Q: What is the target, and where does the binder sit on it?

A: It is an Enterobacterales protein containing a pyrroline-5-carboxylate reductase catalytic N-terminal domain. The site combines an exposed strand edge with a largely hydrophobic patch beside it. The contacts and outcomes here all come from structure prediction, so real binding may differ.

Q: The target sequence is: MKRTGILGLDALTEALVRDLFLADPDAQVFLSPGTGERAQRLSQEFPCWTLEDPQALVDEVDVLIISSDAASRPELYDRVQLRRALNLVSLVPEVSSQALRKCFRQAE

The starting 73-residue minibinder is: GVEITVETSDPNNPRIVNFRPLSASPKTLRKLRKLLIFFIKAVAAEDLDNPFGGELLEEKDGVRRYYVPDNAN

Structure prediction before any mutation:
Amino acid sequence: MKRTGILGLDALTEALVRDLFLADPDAQVFLSPGTGERAQRLSQEFPCWTLEDPQALVDEVDVLIISSDAASRPELYDRVQLRRALNLVSLVPEVSSQALRKCFRQAE
Amino acid sequence: GVEITVETSDPNNPRIVNFRPLSASPKTLRKLRKLLIFFIKAVAAEDLDNPFGGELLEEKDGVRRYYVPDNAN
Repeated sequence: MKRTGILGLDALTEALVRDLFLADPDAQVFLSPGTGERAQRLSQEFPCWTLEDPQALVDEVDVLIISSDAASRPELYDRVQLRRALNLVSLVPEVSSQALRKCFRQAE
Repeated sequence: GVEITVETSDPNNPRIVNFRPLSASPKTLRKLRKLLIFFIKAVAAEDLDNPFGGELLEEKDGVRRYYVPDNAN
């Protein structure tokens, strides 16, 4: 079963998490950051995990969803290093895949 | 509808898929969420030949771009 990470909660990604659990009650969902009202609401209603460290989120999941909320807050991802086995799902409008790759920490 | 952009596989980099709703309407946003759930579940499936049931608009520079109308199944 694939683990799904949500980087940045907004109205769209909150609704997505709700739909995911409705479609699959055994969904494995990880949220970062965990401190906002949306993340706290979801954690109270569904068995999802919260991780404050975005790098821990990336390391835990098979699919990572980058919300528009995350795009407006570069501190959530600018120190995060992606790995080759990750499926990155972008919900960021008007940002090409090439531009999105450059927003993350480059490999050393 | 929803536009979906998929990079061709590159074993040295993560695969990036972009989902772009073409309107903010509730119908389009519901379709977007259905497509996202389908993709999340299909990630374990290794065959991604038109997995979204959409129309291939363009294939250029290692990138495929699809369109899925709101009323597609």

How do they fit together?

A: The binder's second strand pairs with the target's backbone at L86, L88 and S90. Its first helix covers target L12, L16, L20 and V89, while its first strand reaches target R101.

Q: What does V17L+V43L do to the binder?

A: V17, in the second strand, pairs with target L88 and S90, and V43, in the helix, rests against target K2, V63 and N87. Predicted affinity is about unchanged, so the starting design stays. L17 keeps the pairing, as expected for backbone hydrogen bonds, while L43 loses target K2.

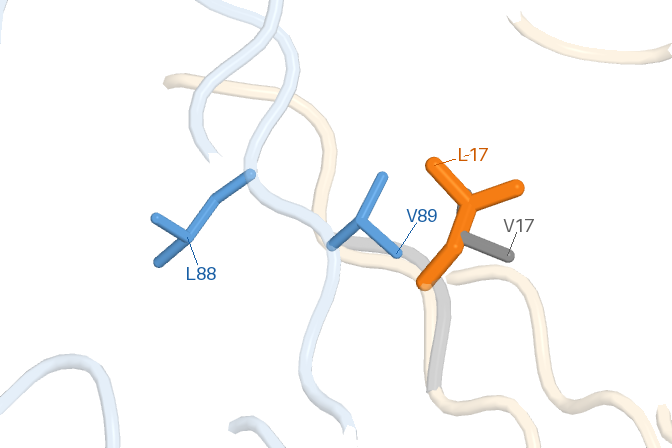
V17L is shown near target L88 and V89, with the old side chain gray, the new one orange and target residues blue. Only one of the repeated predictions is pictured each time, with dashes for its possible hydrogen bonds; the text goes by what most predictions agree on, which may be fewer bonds.

Q: What about N13S?

A: N13 lies in a loop against target R101. The variant scores level with the start. Serine only grazes target R84 and R101, suggesting that the original contact contributes little.

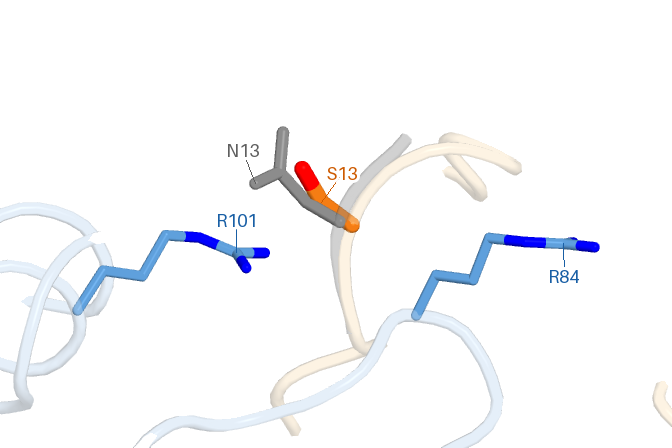
N13S is shown with target R84 and R101.

Q: And V43S, at the valine touching target K2, V63 and N87?

A: The modelled interface holds steady. Serine hardly reaches those residues, so this packing seems dispensable, though binder F39 gains a contact with target N87.

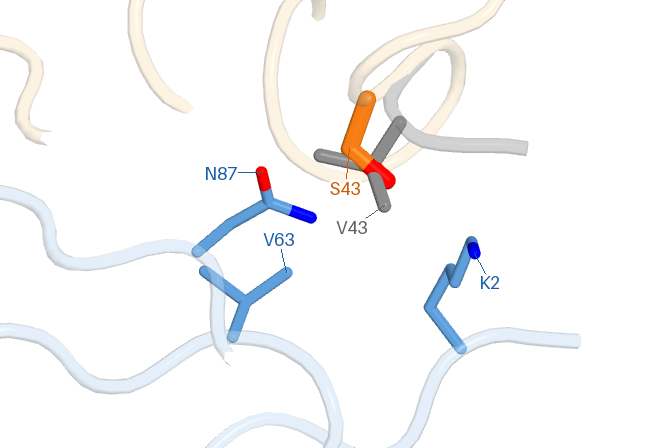
V43S is shown with target K2, V63 and N87.

Q: How does E7D+N13Q fare?

A: E7, in the first strand, touches target S97 and forms a salt bridge with target R101, which N13 also contacts. The modelled interface improves, making this the best design so far. D7 keeps the bridge and adds a hydrogen bond to target S97 and a backbone hydrogen bond with R101, while Q13 makes little contact. The shorter acid may fit more neatly, although neither replacement is isolated.

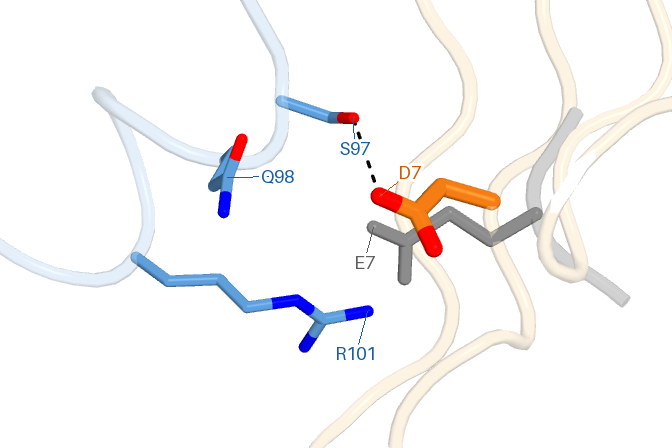
E7D is shown with target S97, Q98 and R101.

Q: Building on that, what does Q13E+F39Q do?

A: Loop residue Q13 grazes target R84 and R101, and helix residue F39 covers target V89. Predicted affinity decreases sharply, and the variant is dropped. The binder cannot be placed reliably, so its contacts are unknown. Losing hydrophobic cover over the target strand is one possible cause.

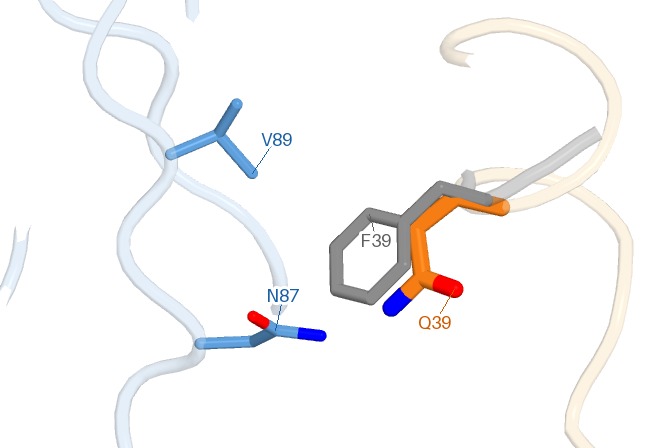
F39Q is shown with target N87 and V89.

Q: What happens with R20Q?

A: R20, in the second strand, lies against target P93. The variant ties with the best design so far and is not kept. Glutamine retains that contact and hydrogen-bonds to target E94, perhaps offset by packing lost at binder F19 and A44.

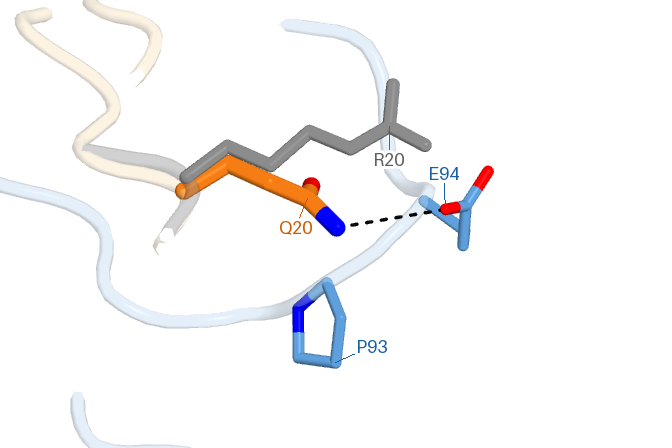
R20Q is shown with target P93 and E94.

Q: And Q13L, where glutamine skims target R84 and R101?

A: There is no appreciable change in predicted affinity. Leucine settles against target R101, but binder P14 loses its backbone hydrogen bond to that residue, possibly an even trade.

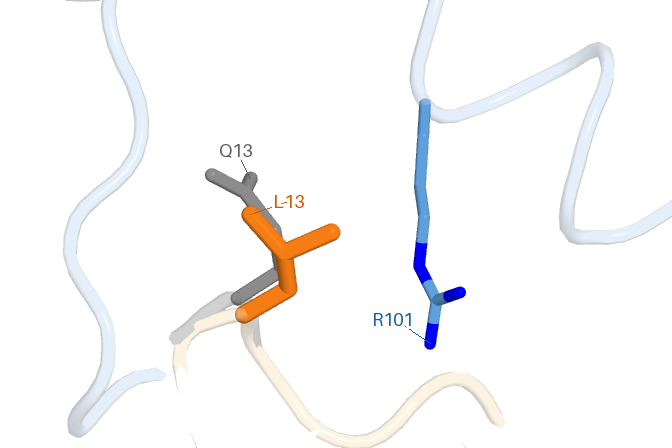
Q13L is shown with target R101.

Q: What comes of P11L+I40E?

A: P11, in the loop, makes a backbone hydrogen bond to target R84, and I40, in the helix, touches target L20. The variant scores far below the best design so far, with no dependable binding arrangement. A charge against a hydrophobic patch is plausibly costly, but removing proline may also loosen the loop.

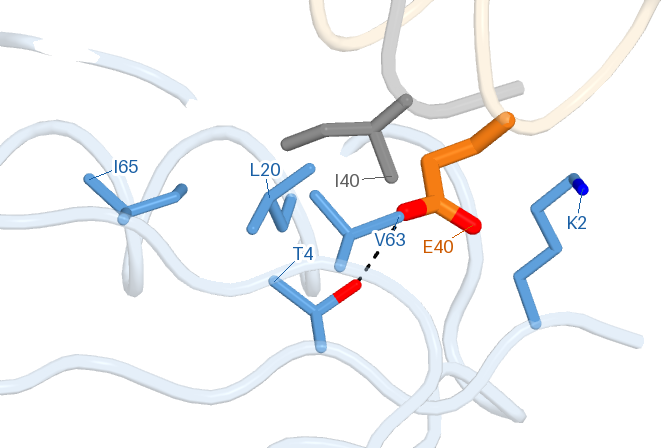
I40E is shown with target K2, T4, L20, V63 and I65.

Q: How about D7S+N18D?

A: D7 holds target S97 and R101, while N18, in the second strand, hydrogen-bonds to target S90 and V92. The modelled interaction gets weaker. S7 has no lasting contact, and D18 turns toward target S96 and S97. Losing either set of original polar contacts could be responsible.

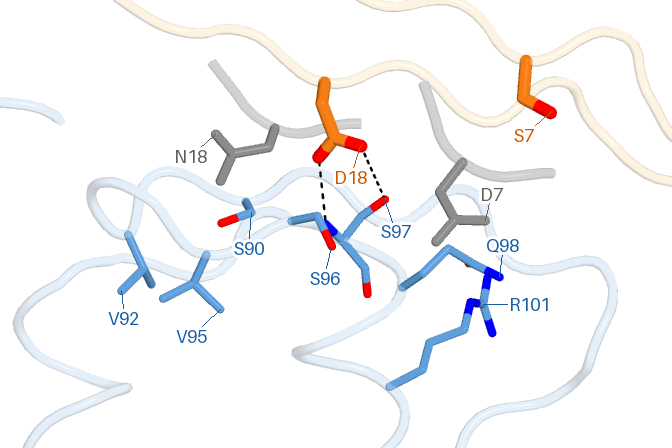
D7S+N18D is shown with target S90, V92, V95, S96, S97, Q98 and R101.

Q: What if that asparagine, bonded to target S90 and V92, is replaced alone, as N18Y?

A: Predicted affinity stays much the same, and N18 is retained. Tyrosine lies against target S90 and P93, so packing may compensate for the missing hydrogen bonds.

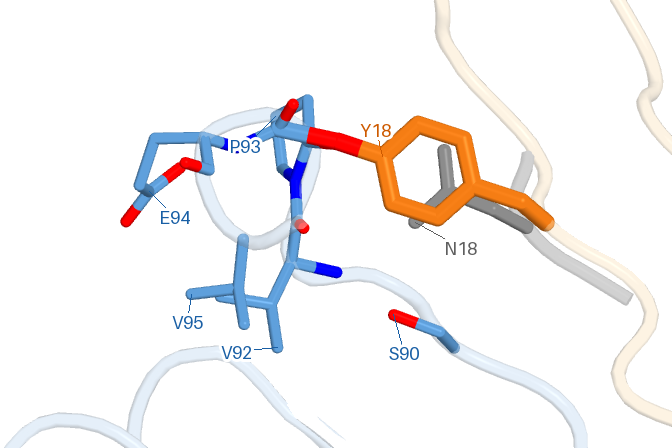
N18Y is shown with target S90, V92, P93, E94 and V95.

Q: What does Q13E+R20E do?

A: Q13 sits loosely by target R84 and R101, and R20 touches target P93. The result is another tie. E13 remains peripheral, and E20 is tolerated despite the like charge of nearby target E94. This makes F39Q the likelier cause of the drop with Q13E+F39Q.

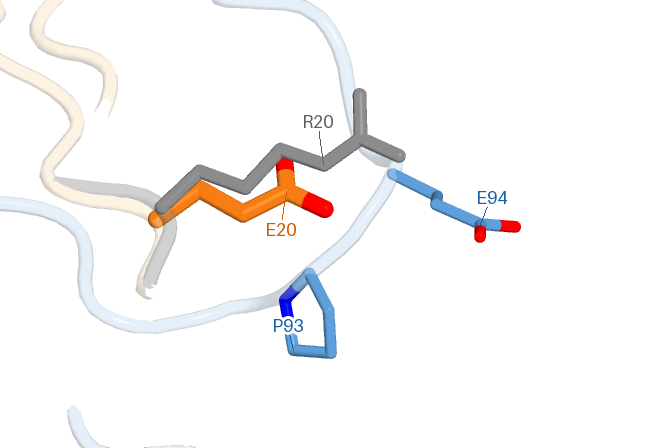
R20E is shown with target P93 and E94.

Q: And N18Y+L36K?

A: N18 bonds to target S90 and V92, while L36, in the helix, nestles against target L16 and L91. The modelled interface deteriorates severely. Y18 again meets target S90 and P93, but K36 loses target L16, and binder F19 loses its backbone pairing with target S90. Since N18Y alone is neutral, the likely problem is lysine's charge among leucines.

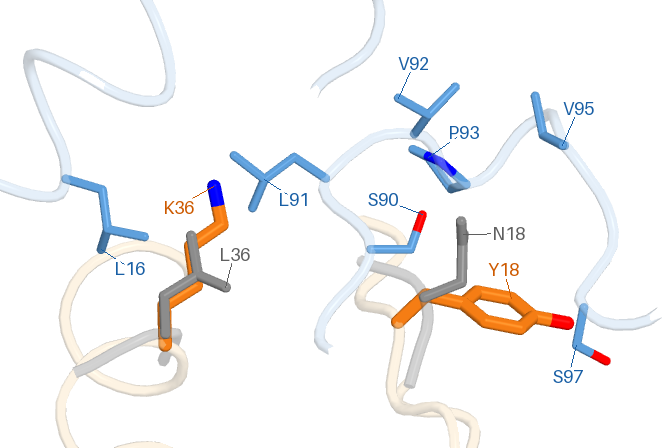
N18Y+L36K is shown with target L16, S90, L91, V92, P93, V95 and S97.

Q: What about F39W, at the ring covering target V89?

A: It scores about level with the best design so far. Tryptophan only brushes that valine, while binder I40 gains target I65. Hydrophobic character may matter more here than the exact contact.

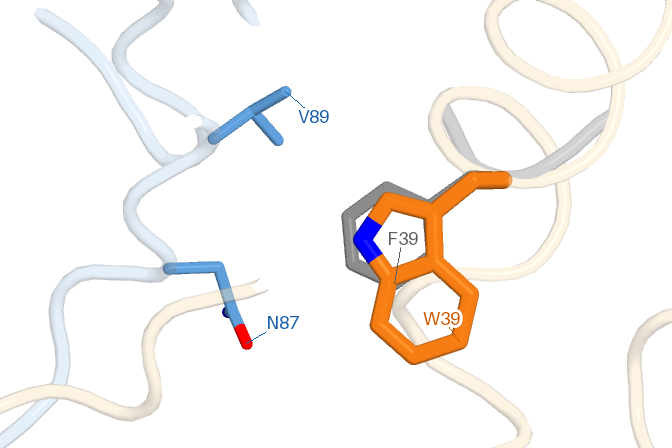
F39W is shown with target N87 and V89.

Q: How does D7W+I37Y turn out?

A: D7 bonds to target S97 and R101, and helix residue I37 fits against target L16, D19 and L20. The modelled interaction gets much weaker. W7 touches target R101 with no salt bridge, and Y37 shifts to target L20 and A23. Either ring may be too bulky, and the lost charge may also matter.

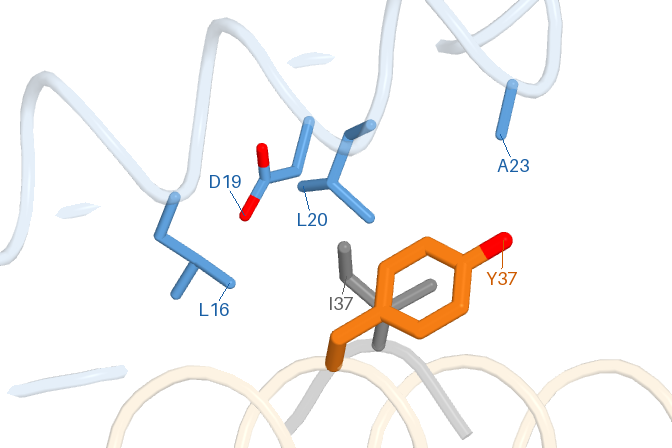
I37Y is shown with target L16, D19, L20 and A23.

Q: And R15K+R33P?

A: R15, in the second strand, hydrogen-bonds to target N87 and pairs with target L88. R33, in the helix, touches target L12 and A15 and forms a salt bridge with target D19. Predicted affinity decreases greatly. The binder shifts: K15 scarcely reaches target N87, P33 meets target L16 and D19, and D7 loses its salt bridge. Proline cannot pair charges and may distort the helix, though its effect is not separated from R15K.

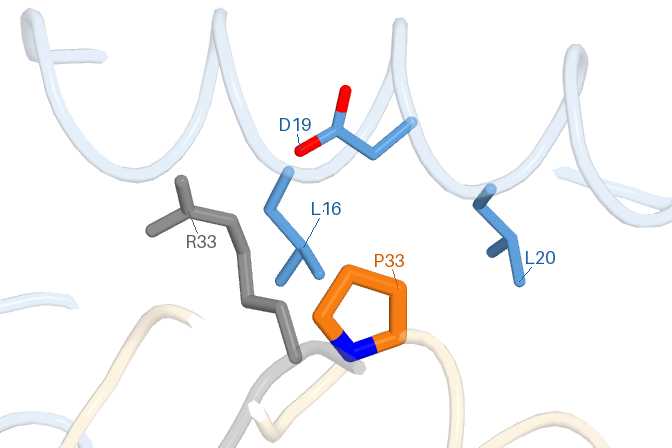
R33P is shown with target L16, D19 and L20, with the old binder overlaid on the new pose.

Q: What does D7S+F19I give?

A: D7 engages target S97 and R101, while F19, in the second strand, covers target V89 and L91 and pairs with target S90. The variant scores below the best design so far. S7 makes only a hydrogen bond to target R101, I19 loses target L91, and binder N18 loses hydrogen bonds to the target's backbone. Both D7S variants decline, which hints that the acid matters.

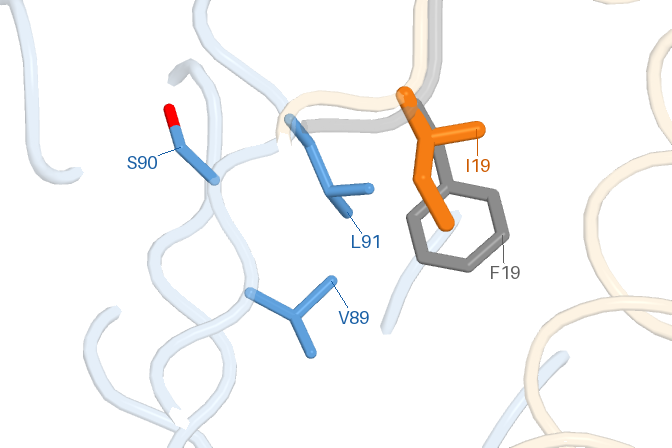
F19I is shown with target V89, S90 and L91.

Q: What about I40W, where isoleucine touches target L20?

A: Predicted affinity is essentially unchanged, so I40 stays. Tryptophan spreads over target K2, T4, L20, D24 and A27, with hydrogen bonds to K2 and T4. Contacts lost at binder N18 and R33 may cancel the gain.

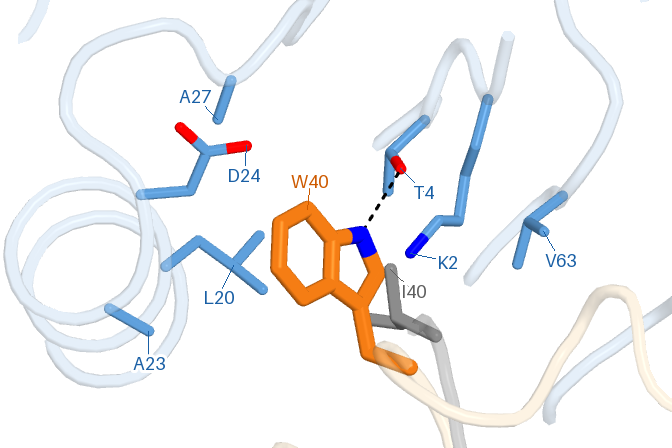
I40W is shown with target K2, T4, L20, A23, D24, A27 and V63.

Q: And L36V, at the leucine against target L16 and L91?

A: Predicted affinity increases, and this becomes the best design so far. Valine keeps only target L16, which binder R33 now also touches. A smaller hydrophobic residue may let the helix settle better, but the contacts do not clearly explain the gain.

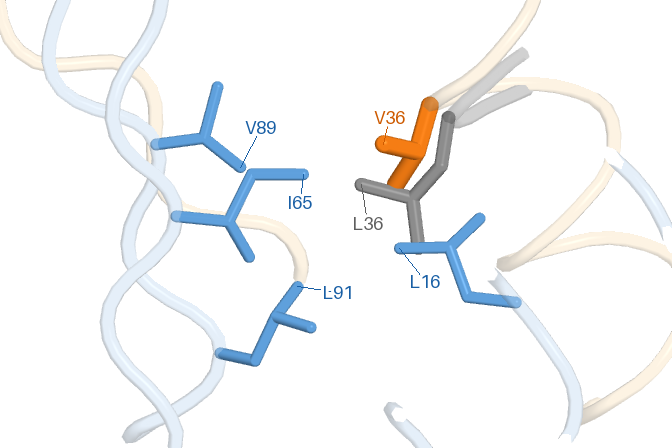
L36V is shown with target L16, I65, V89 and L91.

Q: With V36 in place, what does I40Q do?

A: I40 still rests on target L20. With glutamine the modelled interface deteriorates. Q40 keeps that contact and hydrogen-bonds to target T4, but binder V43 and A44 lose target V63 and K2, respectively. A polar amide probably suits this hydrophobic spot less well than isoleucine or tryptophan.

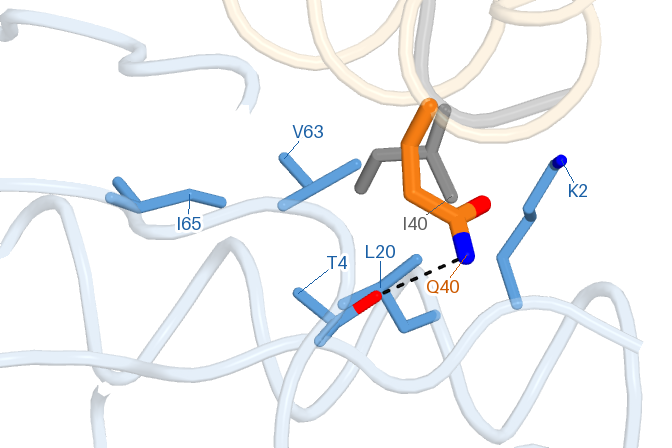
I40Q is shown with target K2, T4, L20, V63 and I65.

Q: Which design comes out best overall?

A: The one carrying E7D+N13Q+L36V, which scores far above the start and has a confidently predicted interface. Its sequence is: GVEITVDTSDPNQPRIVNFRPLSASPKTLRKLRKLVIFFIKAVAAEDLDNPFGGELLEEKDGVRRYYVPDNAN

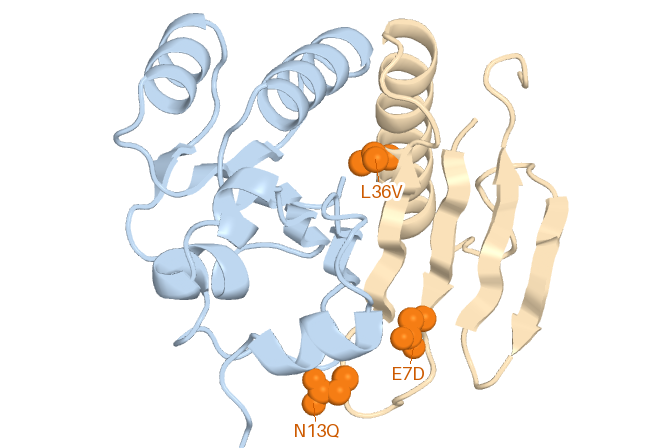
The whole complex is shown with the target pale blue, the binder pale orange and the side chains of E7D+N13Q+L36V as orange spheres.

Q: So what does this target want from a binder?

A: The predictions favor a strand at binder positions 15 to 19 that pairs with target L88 and S90, with hydrophobic I16 and F19 packing alongside. They also favor a short acid at position 7, facing target S97 and R101, although that evidence comes entirely from paired replacements.

On the binder's helix, they favor nonpolar side chains over target L16, L20 and V89: a compact valine at 36, isoleucine or tryptophan at 40, and an aromatic ring at 39. The best design also keeps I37, and R33 opposite target D19. Binder positions 13, 20 and 43 are tolerant, and 18 accepts asparagine or tyrosine.

The predictions argue against charge at 36 and polar side chains at 40 and probably 39. Less certainly, they disfavor proline at 33 and bulky rings at 7 or 37. Extra contacts alone do not ensure higher predicted affinity, and matching each side chain to the surface it faces appears to matter more.